# Substitutions in a nanobody against an Acidianus ArsA HSP20-like domain-containing protein

The target is an ArsA HSP20-like domain-containing protein from Acidianus: MSYTAIDDPDVDIISTKKYLKVFVDLRGKDLQVDKLLLRADNLHIYIYDPISNMIIKIINLPEIVEPLSLTINQRNDTITLTVKKINY

The starting nanobody, numbered sequentially along its chain, is: EVQLVESGGGLVQPGGSLRLSCVGSGRTLSDYWMGWYRQAPGQEPEFLARIDDYGSTVYADSVKGRFTISRDLAKSTVYLQMDYLKPEDTAVYYCNAVDIWTFEPAWGQGTQVTVSS

The two are predicted to dock like this:
Amino acid sequence: MSYTAIDDPDVDIISTKKYLKVFVDLRGKDLQVDKLLLRADNLHIYIYDPISNMIIKIINLPEIVEPLSLTINQRNDTITLTVKKINY
Amino acid sequence: EVQLVESGGGLVQPGGSLRLSCVGSGRTLSDYWMGWYRQAPGQEPEFLARIDDYGSTVYADSVKGRFTISRDLAKSTVYLQMDYLKPEDTAVYYCNAVDIWTFEPAWGQGTQVTVSS
Repeated sequence: MSYTAIDDPDVDIISTKKYLKVFVDLRGKDLQVDKLLLRADNLHIYIYDPISNMIIKIINLPEIVEPLSLTINQRNDTITLTVKKINY
Repeated sequence: EVQLVESGGGLVQPGGSLRLSCVGSGRTLSDYWMGWYRQAPGQEPEFLARIDDYGSTVYADSVKGRFTISRDLAKSTVYLQMDYLKPEDTAVYYCNAVDIWTFEPAWGQGTQVTVSS
């Protein structure tokens, strides 16, 4: 029996001309947000929690991006990300 | 698959220092998030430190300021410098690698650290 994950209400994605801006609200999740590690591929952002040693979130991106352009701001219990679109 | 071997554990007096090493083989460490964990008997594993593929580090609050993770990619080695050791630091210390592409973990066998007078 499998469990199907629903859409992620903690994540808002805003598309600008050149960038995707991703806002992740982790308030109340019992996480140490400043300890989280992030990595991108062309269509995903992965959030890894080294305390639990688990991927805690996979964010599907609506457009193809350049992973090495990812910038991250981890503040309090929120994460703000900016990543450049490949074709804009 | 990466294989990990820890070394450098031992008996040390309170206030002392130890440097743990973790040698990786099989694959380059640049494809891994490397980390250190410890486990005392009857306890769950405790996260200590991690170094990402860019060299950026994070630490558990319990060891911040006393422990330092580093790596030497040319030697395929990750280090944990432990300073101002306390009896509560007594545990088996494990090196851990997480493949940044598959997220599959690999663990070393552990090295014992005992802090006692």

All structures and effects on binding described here come from computation, not experiment.

## Round 1: D53A+Y59T

Predicted binding worsens with D53A+Y59T. In the binder's CDR2, D53 has no steady target contact, while Y59 hydrogen-bonds through its backbone to target K35. Threonine could make that same bond, but the variant cannot be placed reliably on the target, so the cause is unclear.

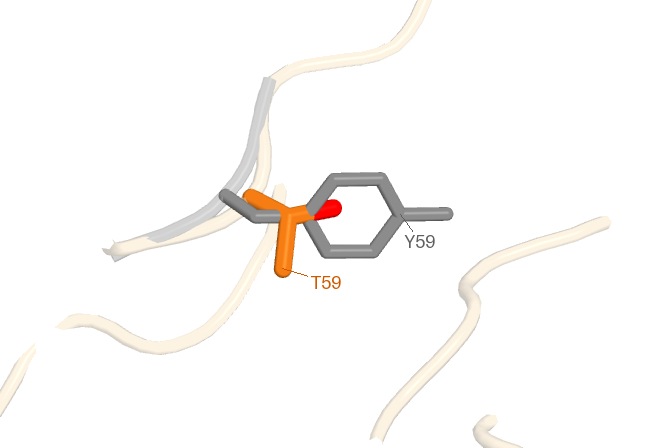
Y59T is overlaid on the earlier pose, old side chain gray and new orange, with no target residue (blue in these close-ups) near enough to draw. Only one of the repeated predictions is pictured each time, with dashes for its possible hydrogen bonds; only those that persist from model to model count as bonds in the text.

## Round 2: Y59G+F103E

For Y59G+F103E, the computed strength of binding shrinks sharply, and the pose is uncertain. The binder's F103, in CDR3, normally rests against Y46 and I55 on the target's strands. Glutamate would bring charge to this hydrophobic patch, while glycine could loosen the backbone that bonds to target K35. Either might be costly.

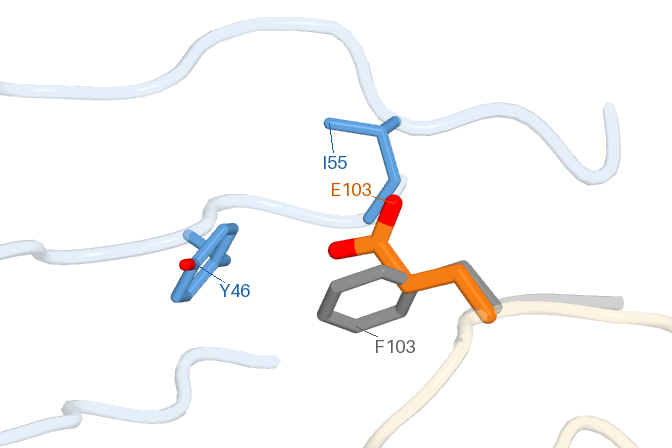
F103E is overlaid on the earlier pose beside target Y46 and I55.

## Round 3: Y59F+V98S

Relative to the best design so far, modelled binding deteriorates with Y59F+V98S. The binder loses a hydroxyl at 59 and trades V98, a CDR3 residue lying against target Y48, for a small polar one. Serine may cover that ring poorly, but without a reliable pose neither substitution can be singled out.

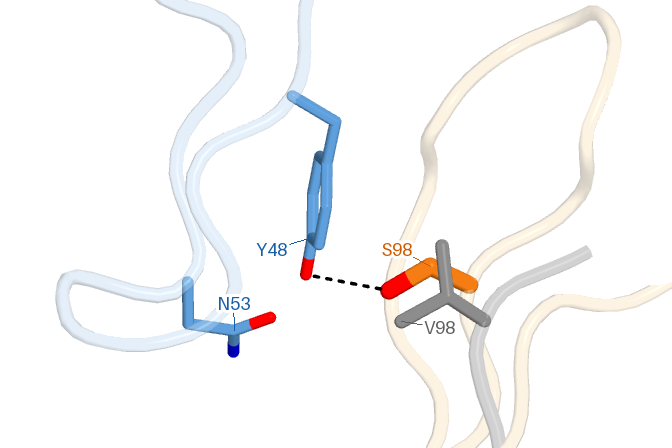
V98S is shown with target Y48 and N53.

## Round 4: Y54R

For the Y54R variant, predicted affinity holds steady. The binder's Y54, in CDR2, only grazes target L68, whereas the long arginine hydrogen-bonds to the backbone of target L70. An exposed bond like this competes with water, which may explain the lack of gain. The starting design remains the best so far.

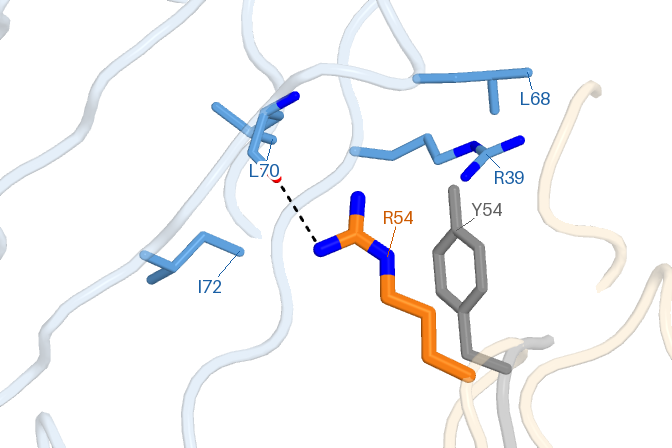
Y54R is shown with target R39, L68, L70 and I72.

## Round 5: W101D

After W101D, the binder is predicted to bind as before. In CDR3, W101 lies against target R39, and aspartate replaces that contact with a salt bridge. Binder Y54 also settles against target L68. An aromatic ring and a negative charge both suit arginine, so this looks like an even trade, and it is not kept.

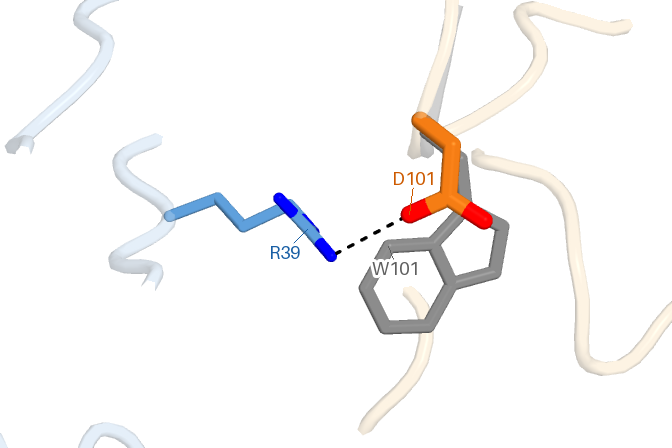
W101D is shown with target R39.

## Round 6: V98L+F103N

V98L+F103N is expected to weaken binding greatly, and no dependable pose emerges. Leucine adds bulk where binder V98 meets target Y48, and asparagine puts a polar amide where binder F103 covers target Y46 and I55. Crowding, lost hydrophobic contact or both could be responsible.

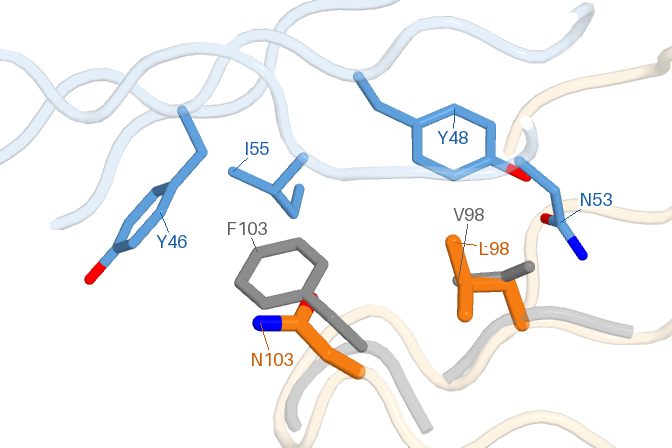
V98L and F103N are overlaid on the earlier pose with target Y46, Y48, N53 and I55.

## Round 7: V58A+W101D

Predicted binding improves greatly with V58A+W101D. In the binder's CDR2, alanine keeps valine's contact with target K35, and D101 again forms a salt bridge with target R39. In the framework, Y37 gains a hydrogen bond to target N53, while D61 loses its salt bridge to target K35.

Since W101D alone made little difference, the gain points to V58A, by itself or in combination. Perhaps the smaller side chain lets the binder seat better. Both substitutions are carried forward in the new best design so far.

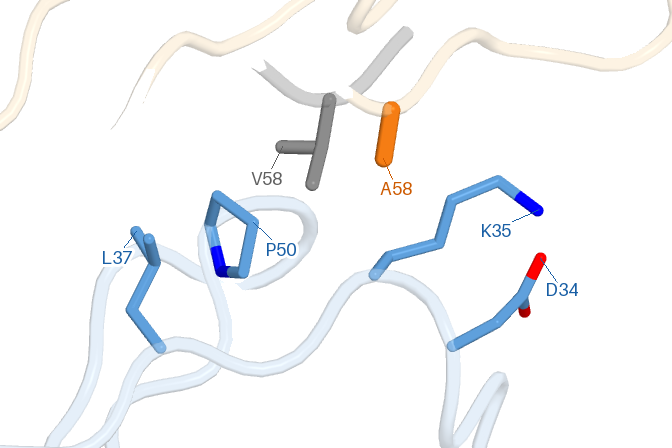
V58A is shown with target D34, K35, L37 and P50.

## Round 8: Y54L+D101S

For Y54L+D101S, the modelled strength of binding persists. Leucine at binder position 54 gives up tyrosine's faint contact with target L68, and serine at 101 only brushes target R39. The salt bridge thus appears dispensable, although the pair is not kept.

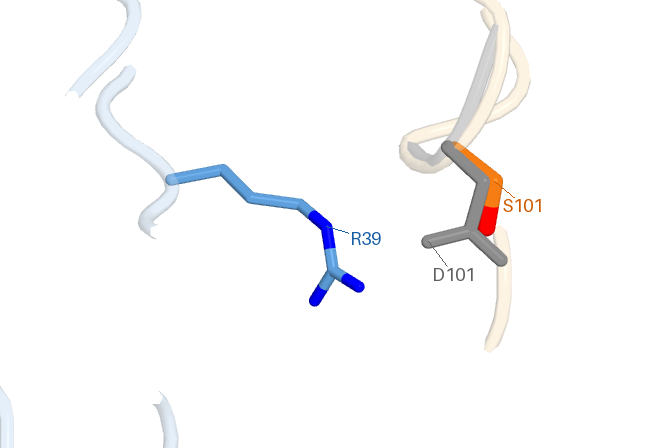
D101S is shown with target R39.

## Round 9: Y59F+N96D

Against the best design so far, computed binding deteriorates sharply with Y59F+N96D. Binder F59 retains the backbone bond to target K35, and D96 in CDR3 skims target N53 just as asparagine does. These contacts do not explain the loss. A poorly compensated charge at 96 or the missing hydroxyl at 59 might matter.

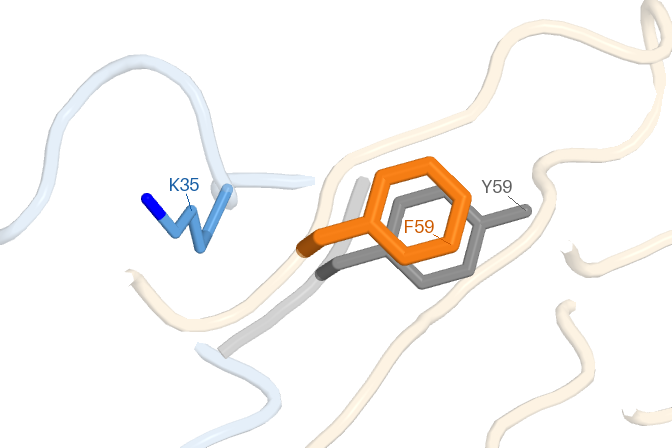
Y59F is shown with target K35.

## Round 10: D52V+V98Y

For D52V+V98Y, predicted affinity declines steeply, and the binder's placement becomes uncertain. Its CDR2 residue D52, which lightly touches target L37, loses its charge, while a large ring replaces V98 against target Y48. Tyrosine may not fit there, though valine could also disturb CDR2.

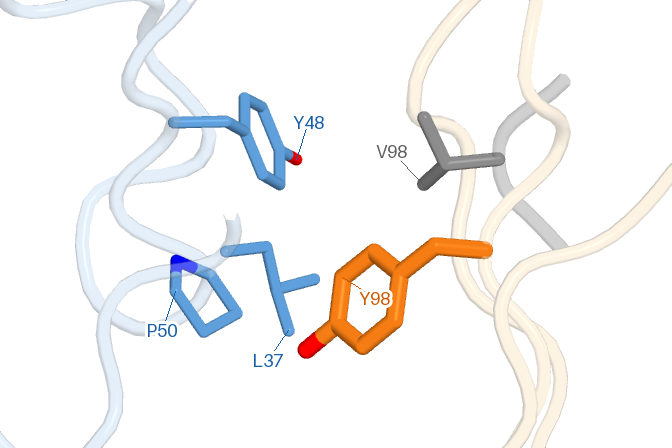
V98Y is shown with target L37, Y48 and P50.

## Round 11: Y59W+N96F

After Y59W+N96F, the binder is predicted to bind far more loosely. Its W59 keeps the backbone bond to target K35, and F96 trades a glancing contact with target N53 for one with P50. Binder D61 regains its salt bridge to target K35, and binder K64 no longer sits near that like charge. These apparently favorable shifts leave the loss unexplained, though the added bulk may be hard to accommodate.

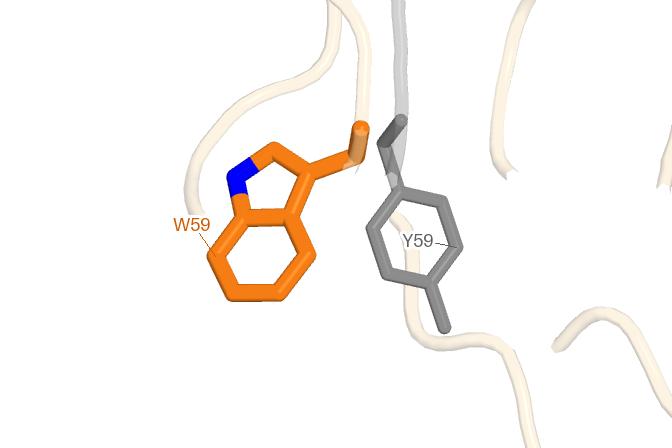
Y59W is shown with no target residue near enough to draw.

## Round 12: F103H

F103H is expected to weaken binding greatly. In the best design so far, binder F103 nestles against target R39, Y46 and I55, but the histidine variant has no trustworthy pose. This single substitution suggests that a ring is not enough, as histidine is smaller and more polar.

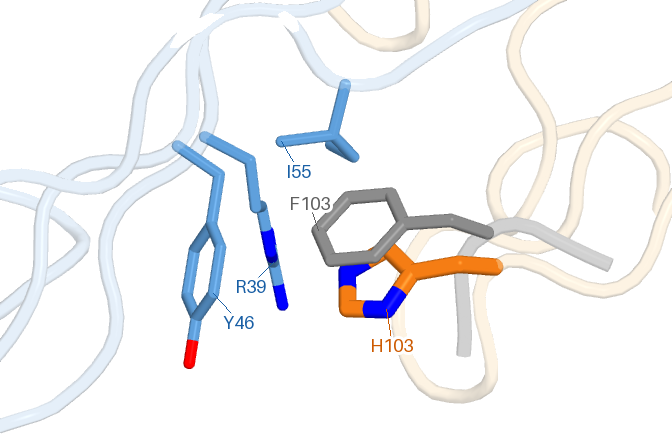
F103H is overlaid on the earlier pose with target R39, Y46 and I55.

## Round 13: F103V

Modelled binding worsens greatly with F103V, again leaving the pose unresolved. Valine is hydrophobic but probably too short to span target R39, Y46 and I55. Together with histidine, it suggests that this site needs both phenylalanine's broad surface and its nonpolar character.

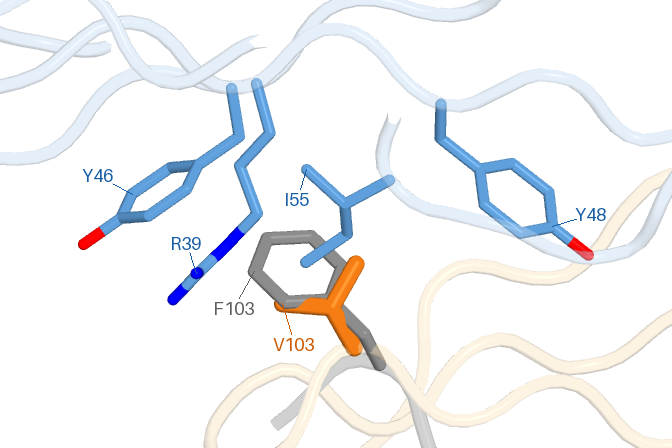
F103V is shown with target R39, Y46, Y48 and I55.

## Round 14: V98M

For V98M, the predicted strength of binding shrinks. Methionine keeps the contact with target Y48 and reaches target N53, while binder D52 presses closer to target L37. However, hydrogen bonds disappear between binder Y37 and target N53, and between binder R50 and the backbone of target L36. The longer side chain seems to add contact at its neighbors' expense.

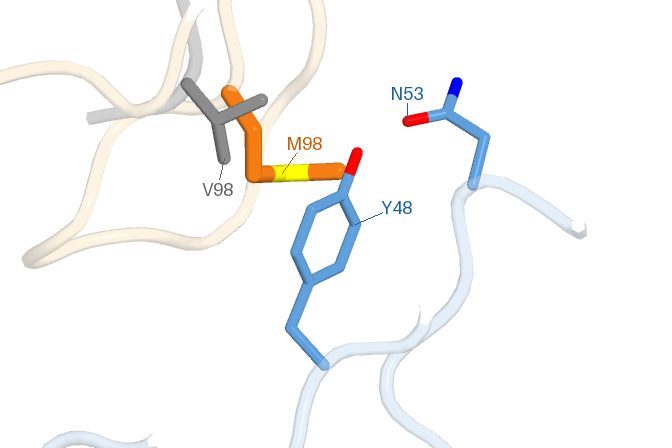
V98M is shown with target Y48 and N53.

## Round 15: Y54R

Relative to the best design so far, computed binding improves with Y54R. Where tyrosine grazes target L68, arginine lightly touches target L38, P67, L70 and I72, without the hydrogen bond seen in round 4. Such faint contacts do not clearly explain the gain. The same substitution was neutral in the starting design, so its value apparently depends on the other changes. R54 joins A58 and D101 in the best design so far.

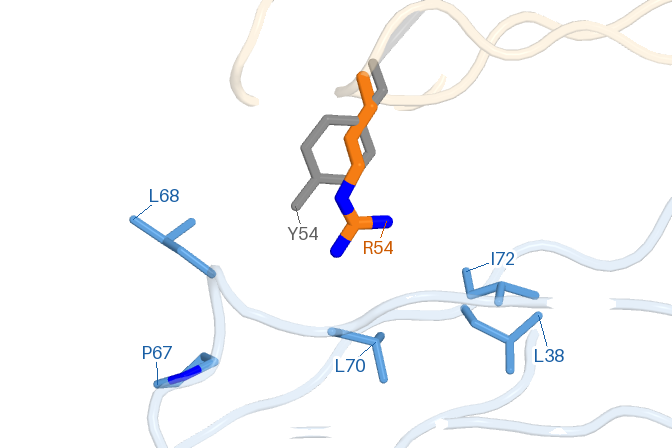
Y54R is shown with target L38, P67, L68, L70 and I72.

## Round 16: D101W

For D101W, predicted affinity holds steady. The restored tryptophan leans against target R39 in place of the salt bridge, mirroring round 5. This strengthens the case that A58 drives the gain in round 7. The binder keeps D101.

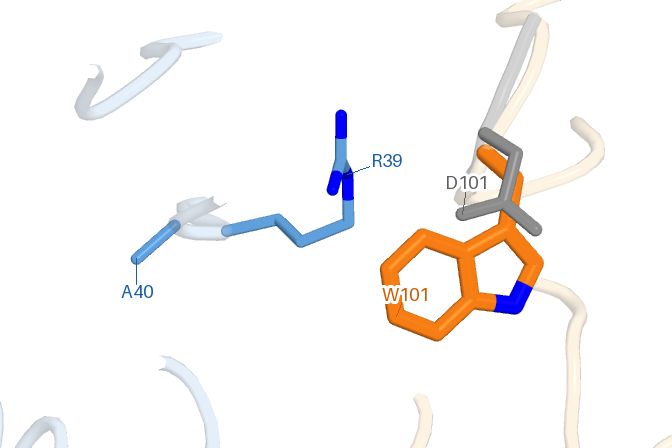
D101W is shown with target R39 and A40.

## The final design

The best design overall carries Y54R+V58A+W101D and is predicted to bind far better than the start, with a confidently modelled interface: EVQLVESGGGLVQPGGSLRLSCVGSGRTLSDYWMGWYRQAPGQEPEFLARIDDRGSTAYADSVKGRFTISRDLAKSTVYLQMDYLKPEDTAVYYCNAVDIDTFEPAWGQGTQVTVSS

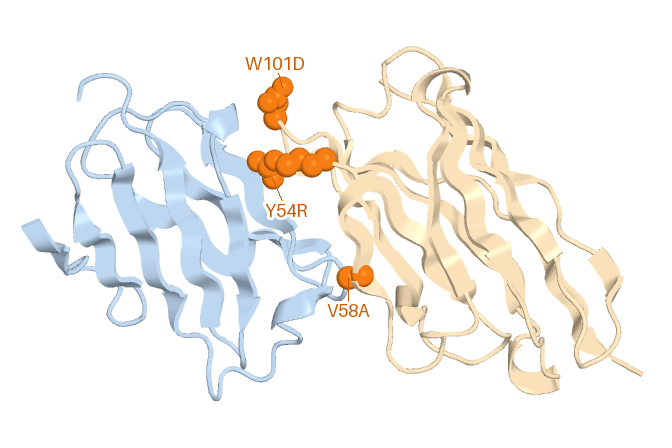
The final complex shows the target in pale blue, the binder in pale orange and the substituted side chains as orange spheres.

## What this target wants from a binder

The predictions favor nonpolar cover for the target's strands: binder F103 against R39, Y46 and I55, and compact V98 against Y48. Binder W33 covers target L37, L38, R39 and Y48, F47 meets K35, P50 and I51, and I100 meets R39, though these positions go untested.

Hydrogen bonds complete the modelled interface. Binder R50 reaches the backbone of target D34, K35 and L36, Y37 reaches N53 and the P50 backbone, and the Y59 backbone reaches K35. The predictions favor small alanine at binder position 58 and, in the improved design, arginine at 54. Position 101 tolerates aspartate, tryptophan and apparently serine.

They argue against smaller or more polar residues at binder position 103 and longer ones at 98. Variants changing Y59 or N96 also fare worse, but always carry a second substitution, so keeping those residues is a precaution.